# Antibody Fv variants against the cyanophage Pam3 plug protein gp18

The target was the cyanophage baseplate Pam3 plug gp18 domain-containing protein.

Target sequence: MDYEIPLNFGNQKFNIKLGTTQYKLQLIYRAEQWYLDIFDNAENPLIAGLPMLVGDNLLVQHQHIIKGALYVLNTNEDESQTFSDLSTRIKLFWSDT

Starting Fv: VH: QVQLQESGPGLVKPSETLSLTCTVSGFERFVDHLHWVRQAPGKGLEWLGVIINEWKKYYNTPFTSRLTISVDTSKNQFSLKLSSVTAADTAVYYCARRNGRKGNHWGQGTLVTVSS VL: EIVLTQSPDFQSVTPKEKVTITCRASQSVSSTLHWYQQKPDQSPKLLIKHASQSVSGIPSRFSGSGSGTDFTLTINSLEAEDAATYYCQQSEDYPRTFGQGTKLEIK

Predicted structure:
Amino acid sequence: MDYEIPLNFGNQKFNIKLGTTQYKLQLIYRAEQWYLDIFDNAENPLIAGLPMLVGDNLLVQHQHIIKGALYVLNTNEDESQTFSDLSTRIKLFWSDT
Amino acid sequence: QVQLQESGPGLVKPSETLSLTCTVSGFERFVDHLHWVRQAPGKGLEWLGVIINEWKKYYNTPFTSRLTISVDTSKNQFSLKLSSVTAADTAVYYCARRNGRKGNHWGQGTLVTVSS
Amino acid sequence: EIVLTQSPDFQSVTPKEKVTITCRASQSVSSTLHWYQQKPDQSPKLLIKHASQSVSGIPSRFSGSGSGTDFTLTINSLEAEDAATYYCQQSEDYPRTFGQGTKLEIK
């Protein structure tokens, strides 16, 4: 039901299946924060510039595009984000419920 | 205001499992870092562990085989289970919430005595 | 694990004096070092976060300094209510750790 999306060090773009649908995810560090972009399998942009912030489902306003939930976990208690935090202190989870 | 309240039995027999629950008003599932800390009588603070959502847990090294921390988001509660207790586990047990937006909050603490 | 060593373990002090308490880490904790006050029969209370940052509701006589491995808590004009045990705590790494504590008493 809840699945960790494996992340690597640094800016990245990769394929992943979320639910029954294949997507491309891109993570970019800029302006002292990580951002998530989501593309369809044909590389058309679906959702861009999602801040990787802890708290609410990142997809709360995008359910007509992608049904489900993306949650950020940040082991920094002050919610700080550095470039090296992705995959180590900042993690991403998919939930189909 | 954020309030934390520990609950559970104050007396536990040796070799049994100590079980405590902390109720957190205003619980923020993915933002809150929920800690357990204890203090033996007359001694210093000892960090036991943390749960960050139900997905990430970290335990202090001496407790990795005996300690379980869990969360029940539907009840705004998180819990501690410490198995195979001895008199050395007699302490005041605190729950604590650390939240980057709302700060650092502690429960009032509850004394658990391990005795026959 | 990161060991925090406080100094002194105990100090008897006169009101209005300046008090310093030190905390030394066994390895760098950058600035992720916090100070707590604990009065008898009370929960710990956060005084200083991230080595030197103020906390809402804490008197300005409390200040902190340092980075890396050496940290200091300063009480600039001690008041009788400051009699308590003080702990440093690091959040650079897991497991989180506390110093052994420094007990301040009023003469």

All structures and binding effects described here were computed predictions, and none was measured.

## The CDR3 loops and CDR-L2

Step 1 changed H:arginine 101 to tyrosine (H: and L: mark the heavy and light chains, each numbered sequentially, and target residues have no prefix). The arginine had formed a salt bridge with Glu79 and a hydrogen bond to the Val54 backbone. Against the target, the variant was predicted to perform far worse than the starting Fv, which remained the baseline. No reliable binding arrangement emerged, so the cause was uncertain, though losing a positive charge beside Glu79 was a reasonable suspect.

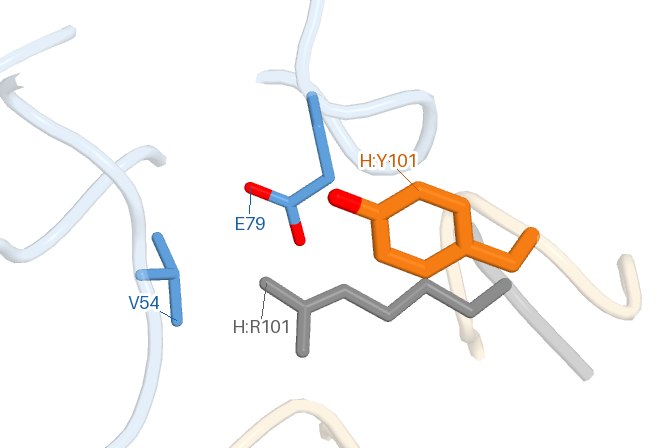
H:arginine 101 to tyrosine, with the old side chain in gray, the new one in orange, and target residues Val54 and Glu79 in blue. These views use one predicted model apiece and draw its polar contacts as dashes; the text counts only contacts that most of the models share.

Step 2 changed L:tyrosine 94 to phenylalanine, removing the hydroxyl from a ring that had only grazed Thr75 and Glu77. The predicted affinity came out ahead, and this variant became the baseline. L:Phe94 rested against Thr75, perhaps because a less polar ring suited the threonine's methyl group. Elsewhere, H:Arg29 gained a salt bridge with Asp2, while heavy-chain contacts with Val54, Gly55 and Tyr71 loosened, so the benefit may not have been purely local.

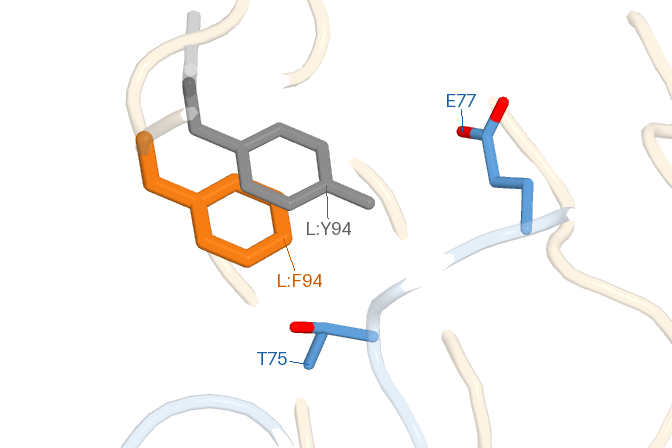
L:tyrosine 94 to phenylalanine, shown with Thr75 and Glu77.

Step 3 changed L:histidine 50 to lysine in CDR-L2, where the histidine had touched and hydrogen-bonded to Asp78. The variant was modelled to bind more strongly than the baseline and was carried forward. L:Lys50 stayed against Asp78 and formed a salt bridge with it, although the bridge from H:Arg29 to Asp2 disappeared. Histidine is mostly uncharged at neutral pH, so lysine probably made a better partner for this acidic loop.

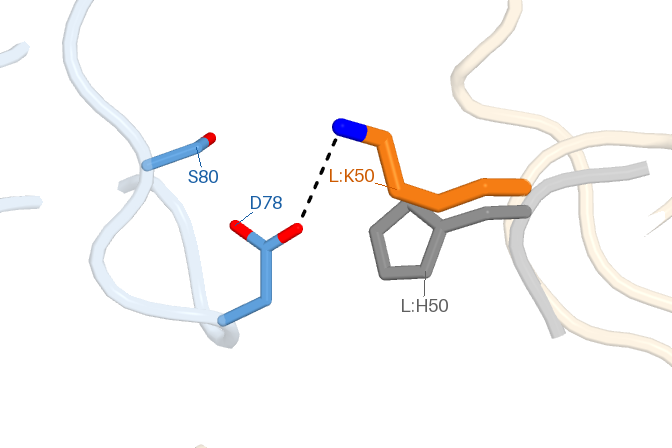
L:histidine 50 to lysine, shown with Asp78 and Ser80.

## The heavy chain around Glu77

Step 4 changed H:arginine 98 to lysine. This CDR-H3 arginine had lain against Glu77 and formed a salt bridge with it. The variant performed on par with the baseline in the predictions and was not adopted. Lysine reproduced both interactions, suggesting that arginine's guanidinium group was not specifically needed.

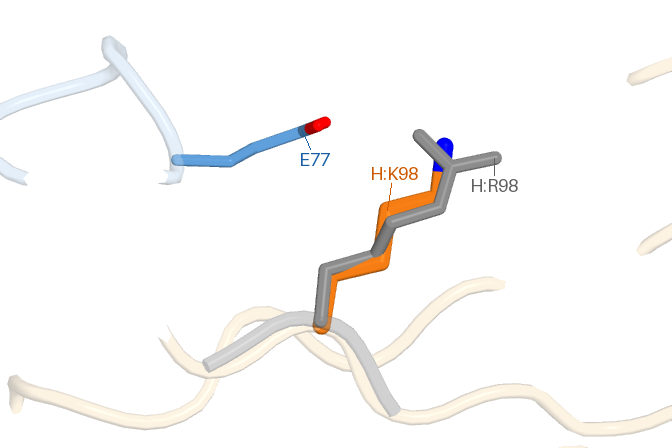
H:arginine 98 to lysine, shown with Glu77.

Step 5 changed the same partner of Glu77, H:arginine 98, to tyrosine. Its computed affinity came out far behind the baseline. The tyrosine still touched Glu77 but supplied no hydrogen bond in place of the salt bridge. A bulky ring that left the carboxylate short of a polar partner was probably a poor exchange.

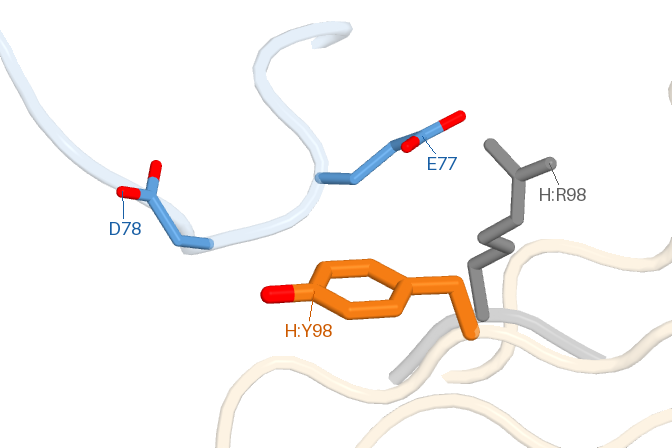
H:arginine 98 to tyrosine, shown with Glu77 and Asp78.

Step 6 changed H:histidine 33 to lysine in CDR-H1. The histidine had hydrogen-bonded to the Asn74 backbone while sitting against Thr75 and Glu77. The variant was predicted to bind much less strongly than the baseline. Lysine kept the hydrogen bond but lost both packing contacts, and H:Arg101 no longer lay closely against Glu79. The fit of the flat ring apparently mattered more here than an added positive charge.

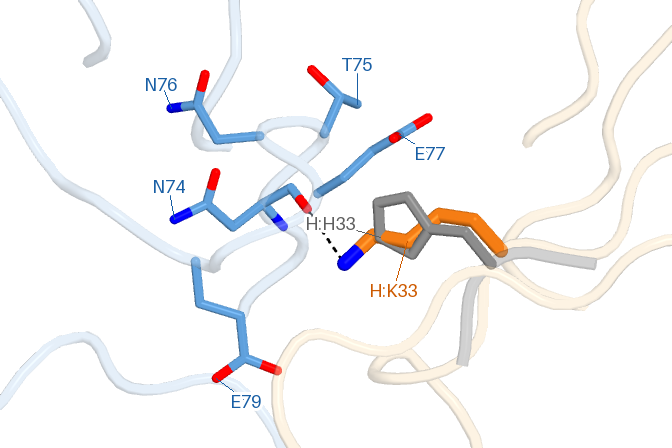
H:histidine 33 to lysine, shown with Asn74, Thr75, Asn76, Glu77 and Glu79.

Step 7 changed H:arginine 98 to methionine, putting a flexible, uncharged side chain where the salt bridge to Glu77 had been. The modelled variant performed worse than the baseline. Methionine hardly reached Glu77, and the Fv shifted on the target. H:His35 and H:Arg101 picked up contacts in the acidic loop, but H:Asp32 approached the similarly charged Glu79, H:Phe30 left Tyr71, and H:Lys56 lost a salt bridge with Glu4. A polar link from position 98 may therefore have helped orient the whole Fv.

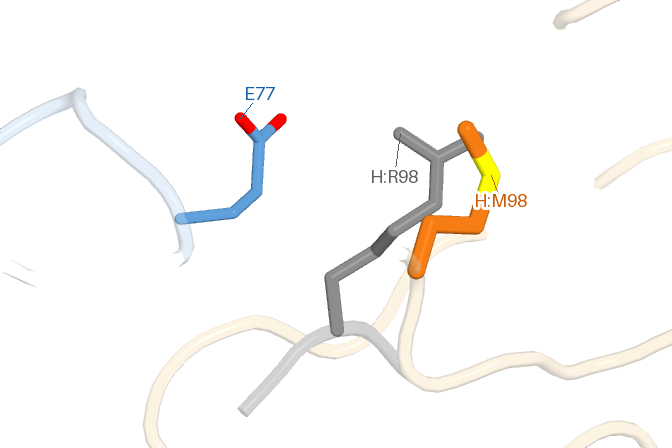
H:arginine 98 to methionine, shown with Glu77.

## The target's strands and the Glu77 to Glu79 loop

Step 8 combined H:tryptophan 55 to serine with H:glycine 100 to lysine. The tryptophan had covered Asp2, Tyr71 and Phe93 on the target's strands, and the glycine had shared a backbone hydrogen bond with Glu77. The predicted affinity came out far ahead, and both mutations joined the baseline.

H:Ser55 only brushed Phe93, but H:Phe30 gained contacts with Asp2 and Leu73, and H:Arg29 regained its bridge to Asp2. H:Lys100 lay along Asp78 and Glu79 without the glycine's backbone bond. H:Arg101 lost its Val54 hydrogen bond and its close packing with Glu79, yet kept the salt bridge. Serine may have made room for CDR-H1 while lysine complemented the acidic loop, but neither mutation was tested alone.

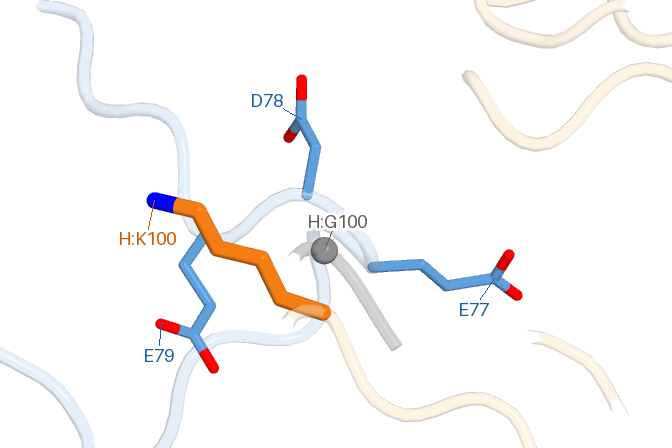
H:glycine 100 to lysine, shown with Glu77, Asp78 and Glu79.

Step 9 changed H:asparagine 53 to tryptophan, at a CDR-H2 position that had made only marginal contact with Leu73 and Phe93. The variant was expected to bind less strongly than the baseline. The tryptophan hydrogen-bonded to Asp2 and H:Arg101 recovered its bond to Val54, but H:Phe30 lost contact with Asp2 and H:Val31 with Val54. The large ring may have competed with CDR-H1 for space.

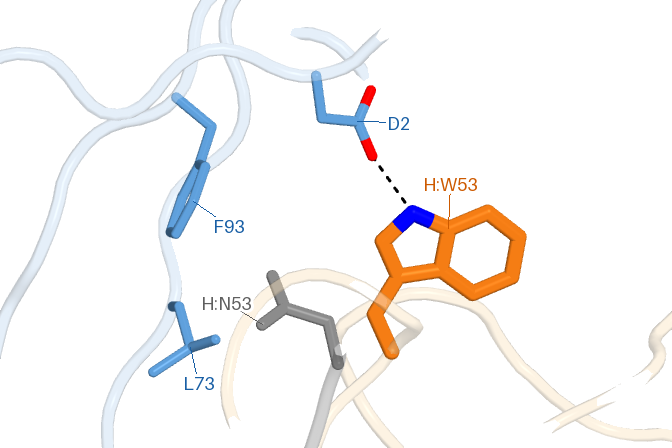
H:asparagine 53 to tryptophan, shown with Asp2, Leu73 and Phe93.

Step 10 changed H:arginine 98 to asparagine, replacing the charged partner of Glu77 with a short amide. Predicted performance was about level with the baseline, and arginine stayed. Asparagine both touched Glu77 and hydrogen-bonded to it. Taken with lysine, tyrosine and methionine, this suggested that the position needed a polar bond to the carboxylate, with or without a formal charge.

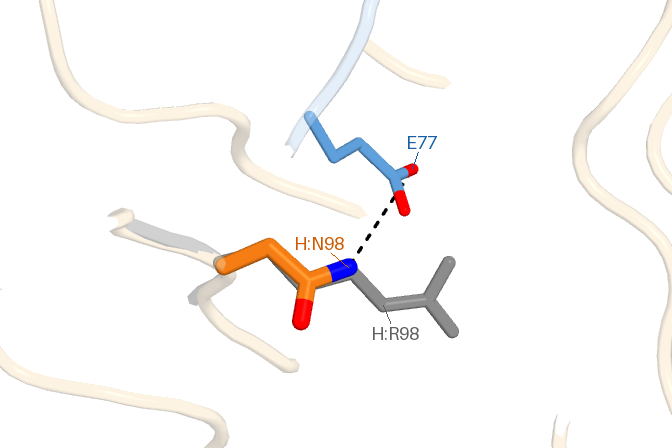
H:arginine 98 to asparagine, shown with Glu77.

Step 11 changed H:arginine 101 to asparagine. In this baseline, the arginine's contact was its salt bridge with Glu79. The computed affinity fell far behind. Asparagine found no lasting contact, while H:Lys100 left Asp78 to bond with Glu79 and the Val54 backbone. The acidic loop seemed to need a long, positive side chain at 101, which the neighboring lysine could not replace without giving up its own contact.

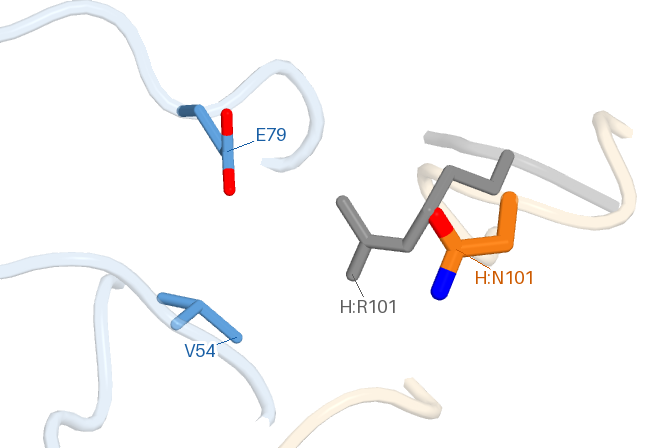
H:arginine 101 to asparagine, shown with Val54 and Glu79.

Step 12 changed H:histidine 35 to arginine, replacing a hydrogen-bond partner of Glu77. The variant was predicted to bind far more weakly than the baseline. The new arginine did not engage the target consistently, and H:Arg98 lost its salt bridge with Glu77. Arginine was probably too long for this spot and disturbed the arrangement around the glutamate, despite its complementary charge.

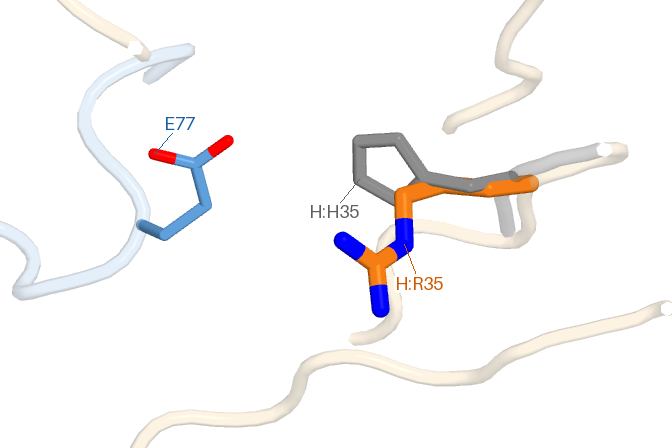
H:histidine 35 to arginine, shown with Glu77.

## CDR-H1, CDR-H2 and their neighbors

Step 13 paired H:phenylalanine 30 to serine with H:valine 31 to glutamate. The phenylalanine had nestled among Asp2, Tyr71, Leu73 and Phe93, and the valine had touched Val54. The variant performed far worse than the baseline in the predictions. H:Ser30 only skimmed Val54 and Gly55, and H:Glu31 just reached Glu79. H:Arg29 lost its salt bridge, H:Lys56 switched from Glu4 to Asp2, and L:Lys50 gained a hydrogen bond to Ser80. Lost hydrophobic contact, an added acid near Glu79, or both could have been responsible.

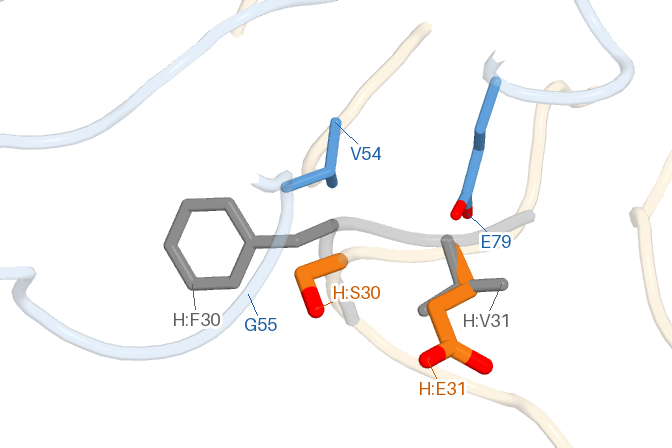
H:phenylalanine 30 to serine and H:valine 31 to glutamate, shown with Val54, Gly55 and Glu79, with the old binder laid onto the new pose.

Step 14 changed H:histidine 33 to glutamine. The histidine had still been bonded to the Asn74 backbone and seated against Thr75 and Glu77. The modelled affinity came out far behind the baseline. Like lysine, glutamine preserved the hydrogen bond and lost the packing. CDR-H3 also rearranged its contacts, with H:Lys100 taking over the Glu79 bridge from H:Arg101. Both replacements pointed to the ring's shape as the likely requirement.

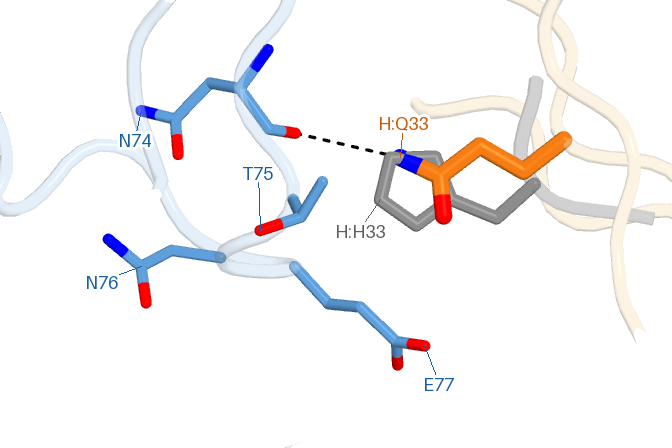
H:histidine 33 to glutamine, shown with Asn74, Thr75, Asn76 and Glu77.

Step 15 combined H:isoleucine 52 to leucine with H:arginine 98 to leucine. The isoleucine had leaned on Leu73 and Thr75, and the arginine had paired with Glu77. Predicted binding was far weaker than the baseline's. The Fv could not be placed with confidence, leaving no contacts to interpret. Leucine at 98 could offer Glu77 no polar bond, but altered branching at 52 might also have contributed.

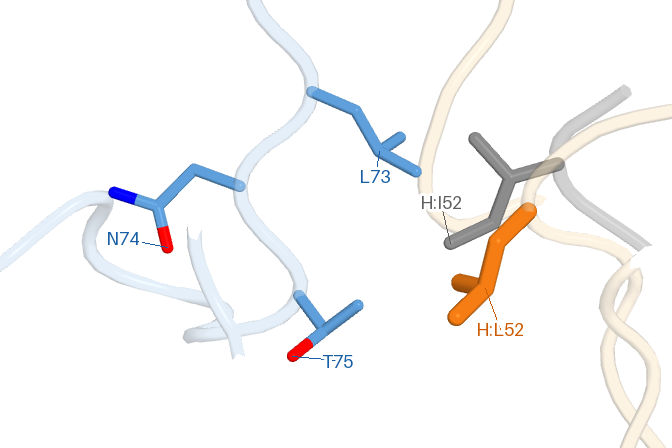
H:isoleucine 52 to leucine, shown with Leu73, Asn74 and Thr75.

Step 16 combined H:arginine 29 to serine with L:arginine 96 to glutamate. H:Arg29 had bridged to Asp2, while L:Arg96 had bridged to Glu77 and hydrogen-bonded to the Thr75 backbone. The variant was predicted to perform far worse than the baseline, and its position on the target was unresolved. Repulsion between L:Glu96 and Glu77 was plausible, though it could not be separated from the loss of Asp2's partner.

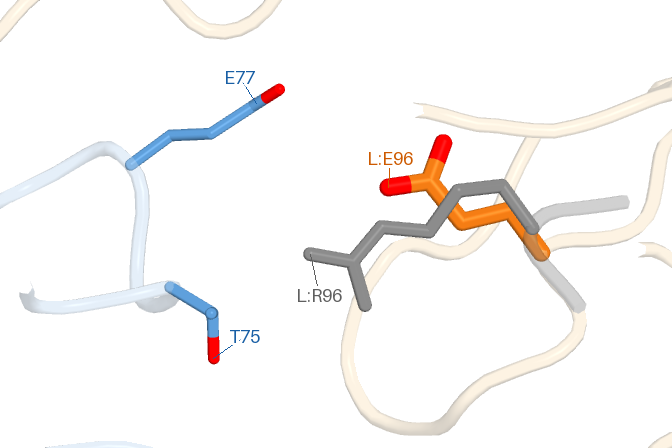
L:arginine 96 to glutamate, shown with Thr75 and Glu77.

Step 17 paired H:tyrosine 58 to arginine with H:arginine 98 to serine. The old residues had rested against Thr75 and formed a salt bridge with Glu77, respectively. The computed affinity came out far behind the baseline, with no dependable structure to explain why. Serine may have been too short to bond with Glu77, or Thr75 may have needed its aromatic neighbor.

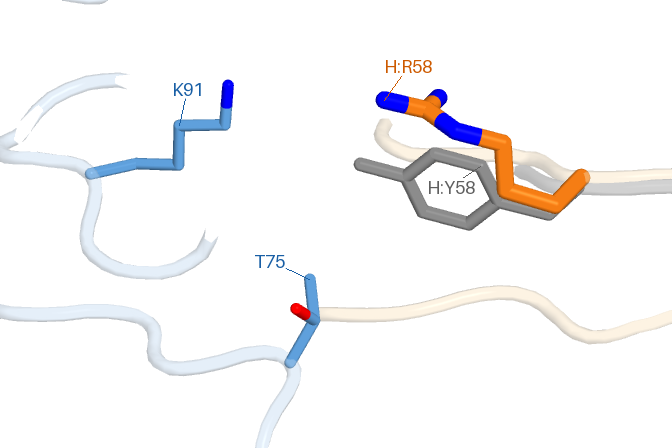
H:tyrosine 58 to arginine, shown with Thr75 and Lys91, with the variant laid onto the earlier design's pose.

Step 18 combined H:arginine 29 to lysine with H:arginine 98 to leucine, altering salt-bridge partners of Asp2 and Glu77. The variant was modelled to bind much less strongly than the baseline. H:Lys29 held no stable contact, and H:Leu98 scarcely met Glu77. The Fv shifted, bringing H:His35 and H:Asn99 against the acidic loop while H:Phe30 left Asp2, Tyr71 and Leu73. The shift recalled methionine at 98, although the change at 29 could have shared the blame.

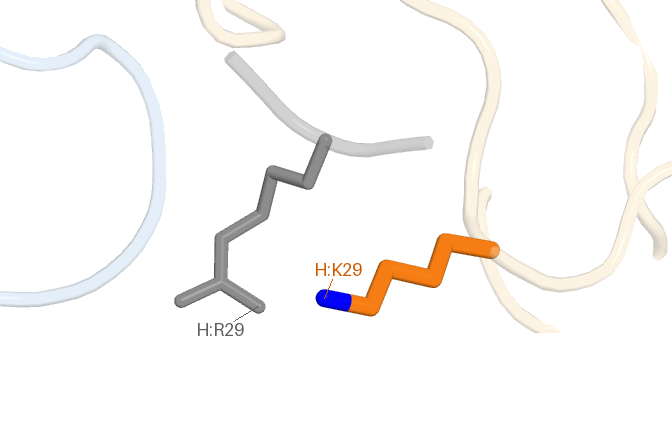
H:arginine 29 to lysine, with the old binder laid onto the new pose and no target residue close enough to draw.

## The interface as a whole

The best design was the step 8 variant, which carried L:Phe94, L:Lys50, H:Ser55 and H:Lys100 and was predicted to bind far better than the starting Fv.

Its sequence: VH: QVQLQESGPGLVKPSETLSLTCTVSGFERFVDHLHWVRQAPGKGLEWLGVIINESKKYYNTPFTSRLTISVDTSKNQFSLKLSSVTAADTAVYYCARRNKRKGNHWGQGTLVTVSS VL: EIVLTQSPDFQSVTPKEKVTITCRASQSVSSTLHWYQQKPDQSPKLLIKKASQSVSGIPSRFSGSGSGTDFTLTINSLEAEDAATYYCQQSEDFPRTFGQGTKLEIK

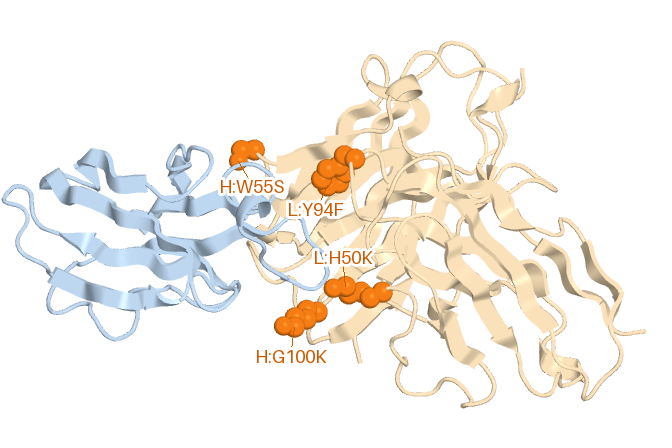
The whole final complex, with the target in pale blue, the binder in pale orange, and side chains that differ from the start as orange spheres.

The predictions favored a binder that surrounded the target's acidic loop with well-fitted polar and positive groups. Glu77 was held by H:His35, L:Arg96 and H:Arg98, where lysine or asparagine served about equally well at 98. Asp78 paired with L:Lys50 and Glu79 with H:Arg101, with H:Lys100 lying along both acids. Around Thr75, the preferred surface consisted of rings and a branched hydrophobic side chain: H:His33, H:Tyr58, L:Phe94 and H:Ile52.

On the strands, the favored design placed aromatic H:Phe30 against Tyr71, Leu73 and Phe93, paired H:Arg29 with Asp2, and had small residues at H:53 and H:55. Support for heavy-chain positions 29, 30, 31, 52, 55, 58 and 100, and for L:Arg96, rested on contacts and paired mutations only. The bridges from H:Lys56 to Glu4 and from L:Glu92 and L:Asp93 to Arg89 went untested.

The predictions argued against hydrophobic or aromatic residues at H:98, tryptophan at H:53, removing the charge at H:101 and, less certainly, adding acids near the acidic loop. They also favored keeping H:His33 and H:His35, since extra positive charge appeared to help only where the side chain also fit.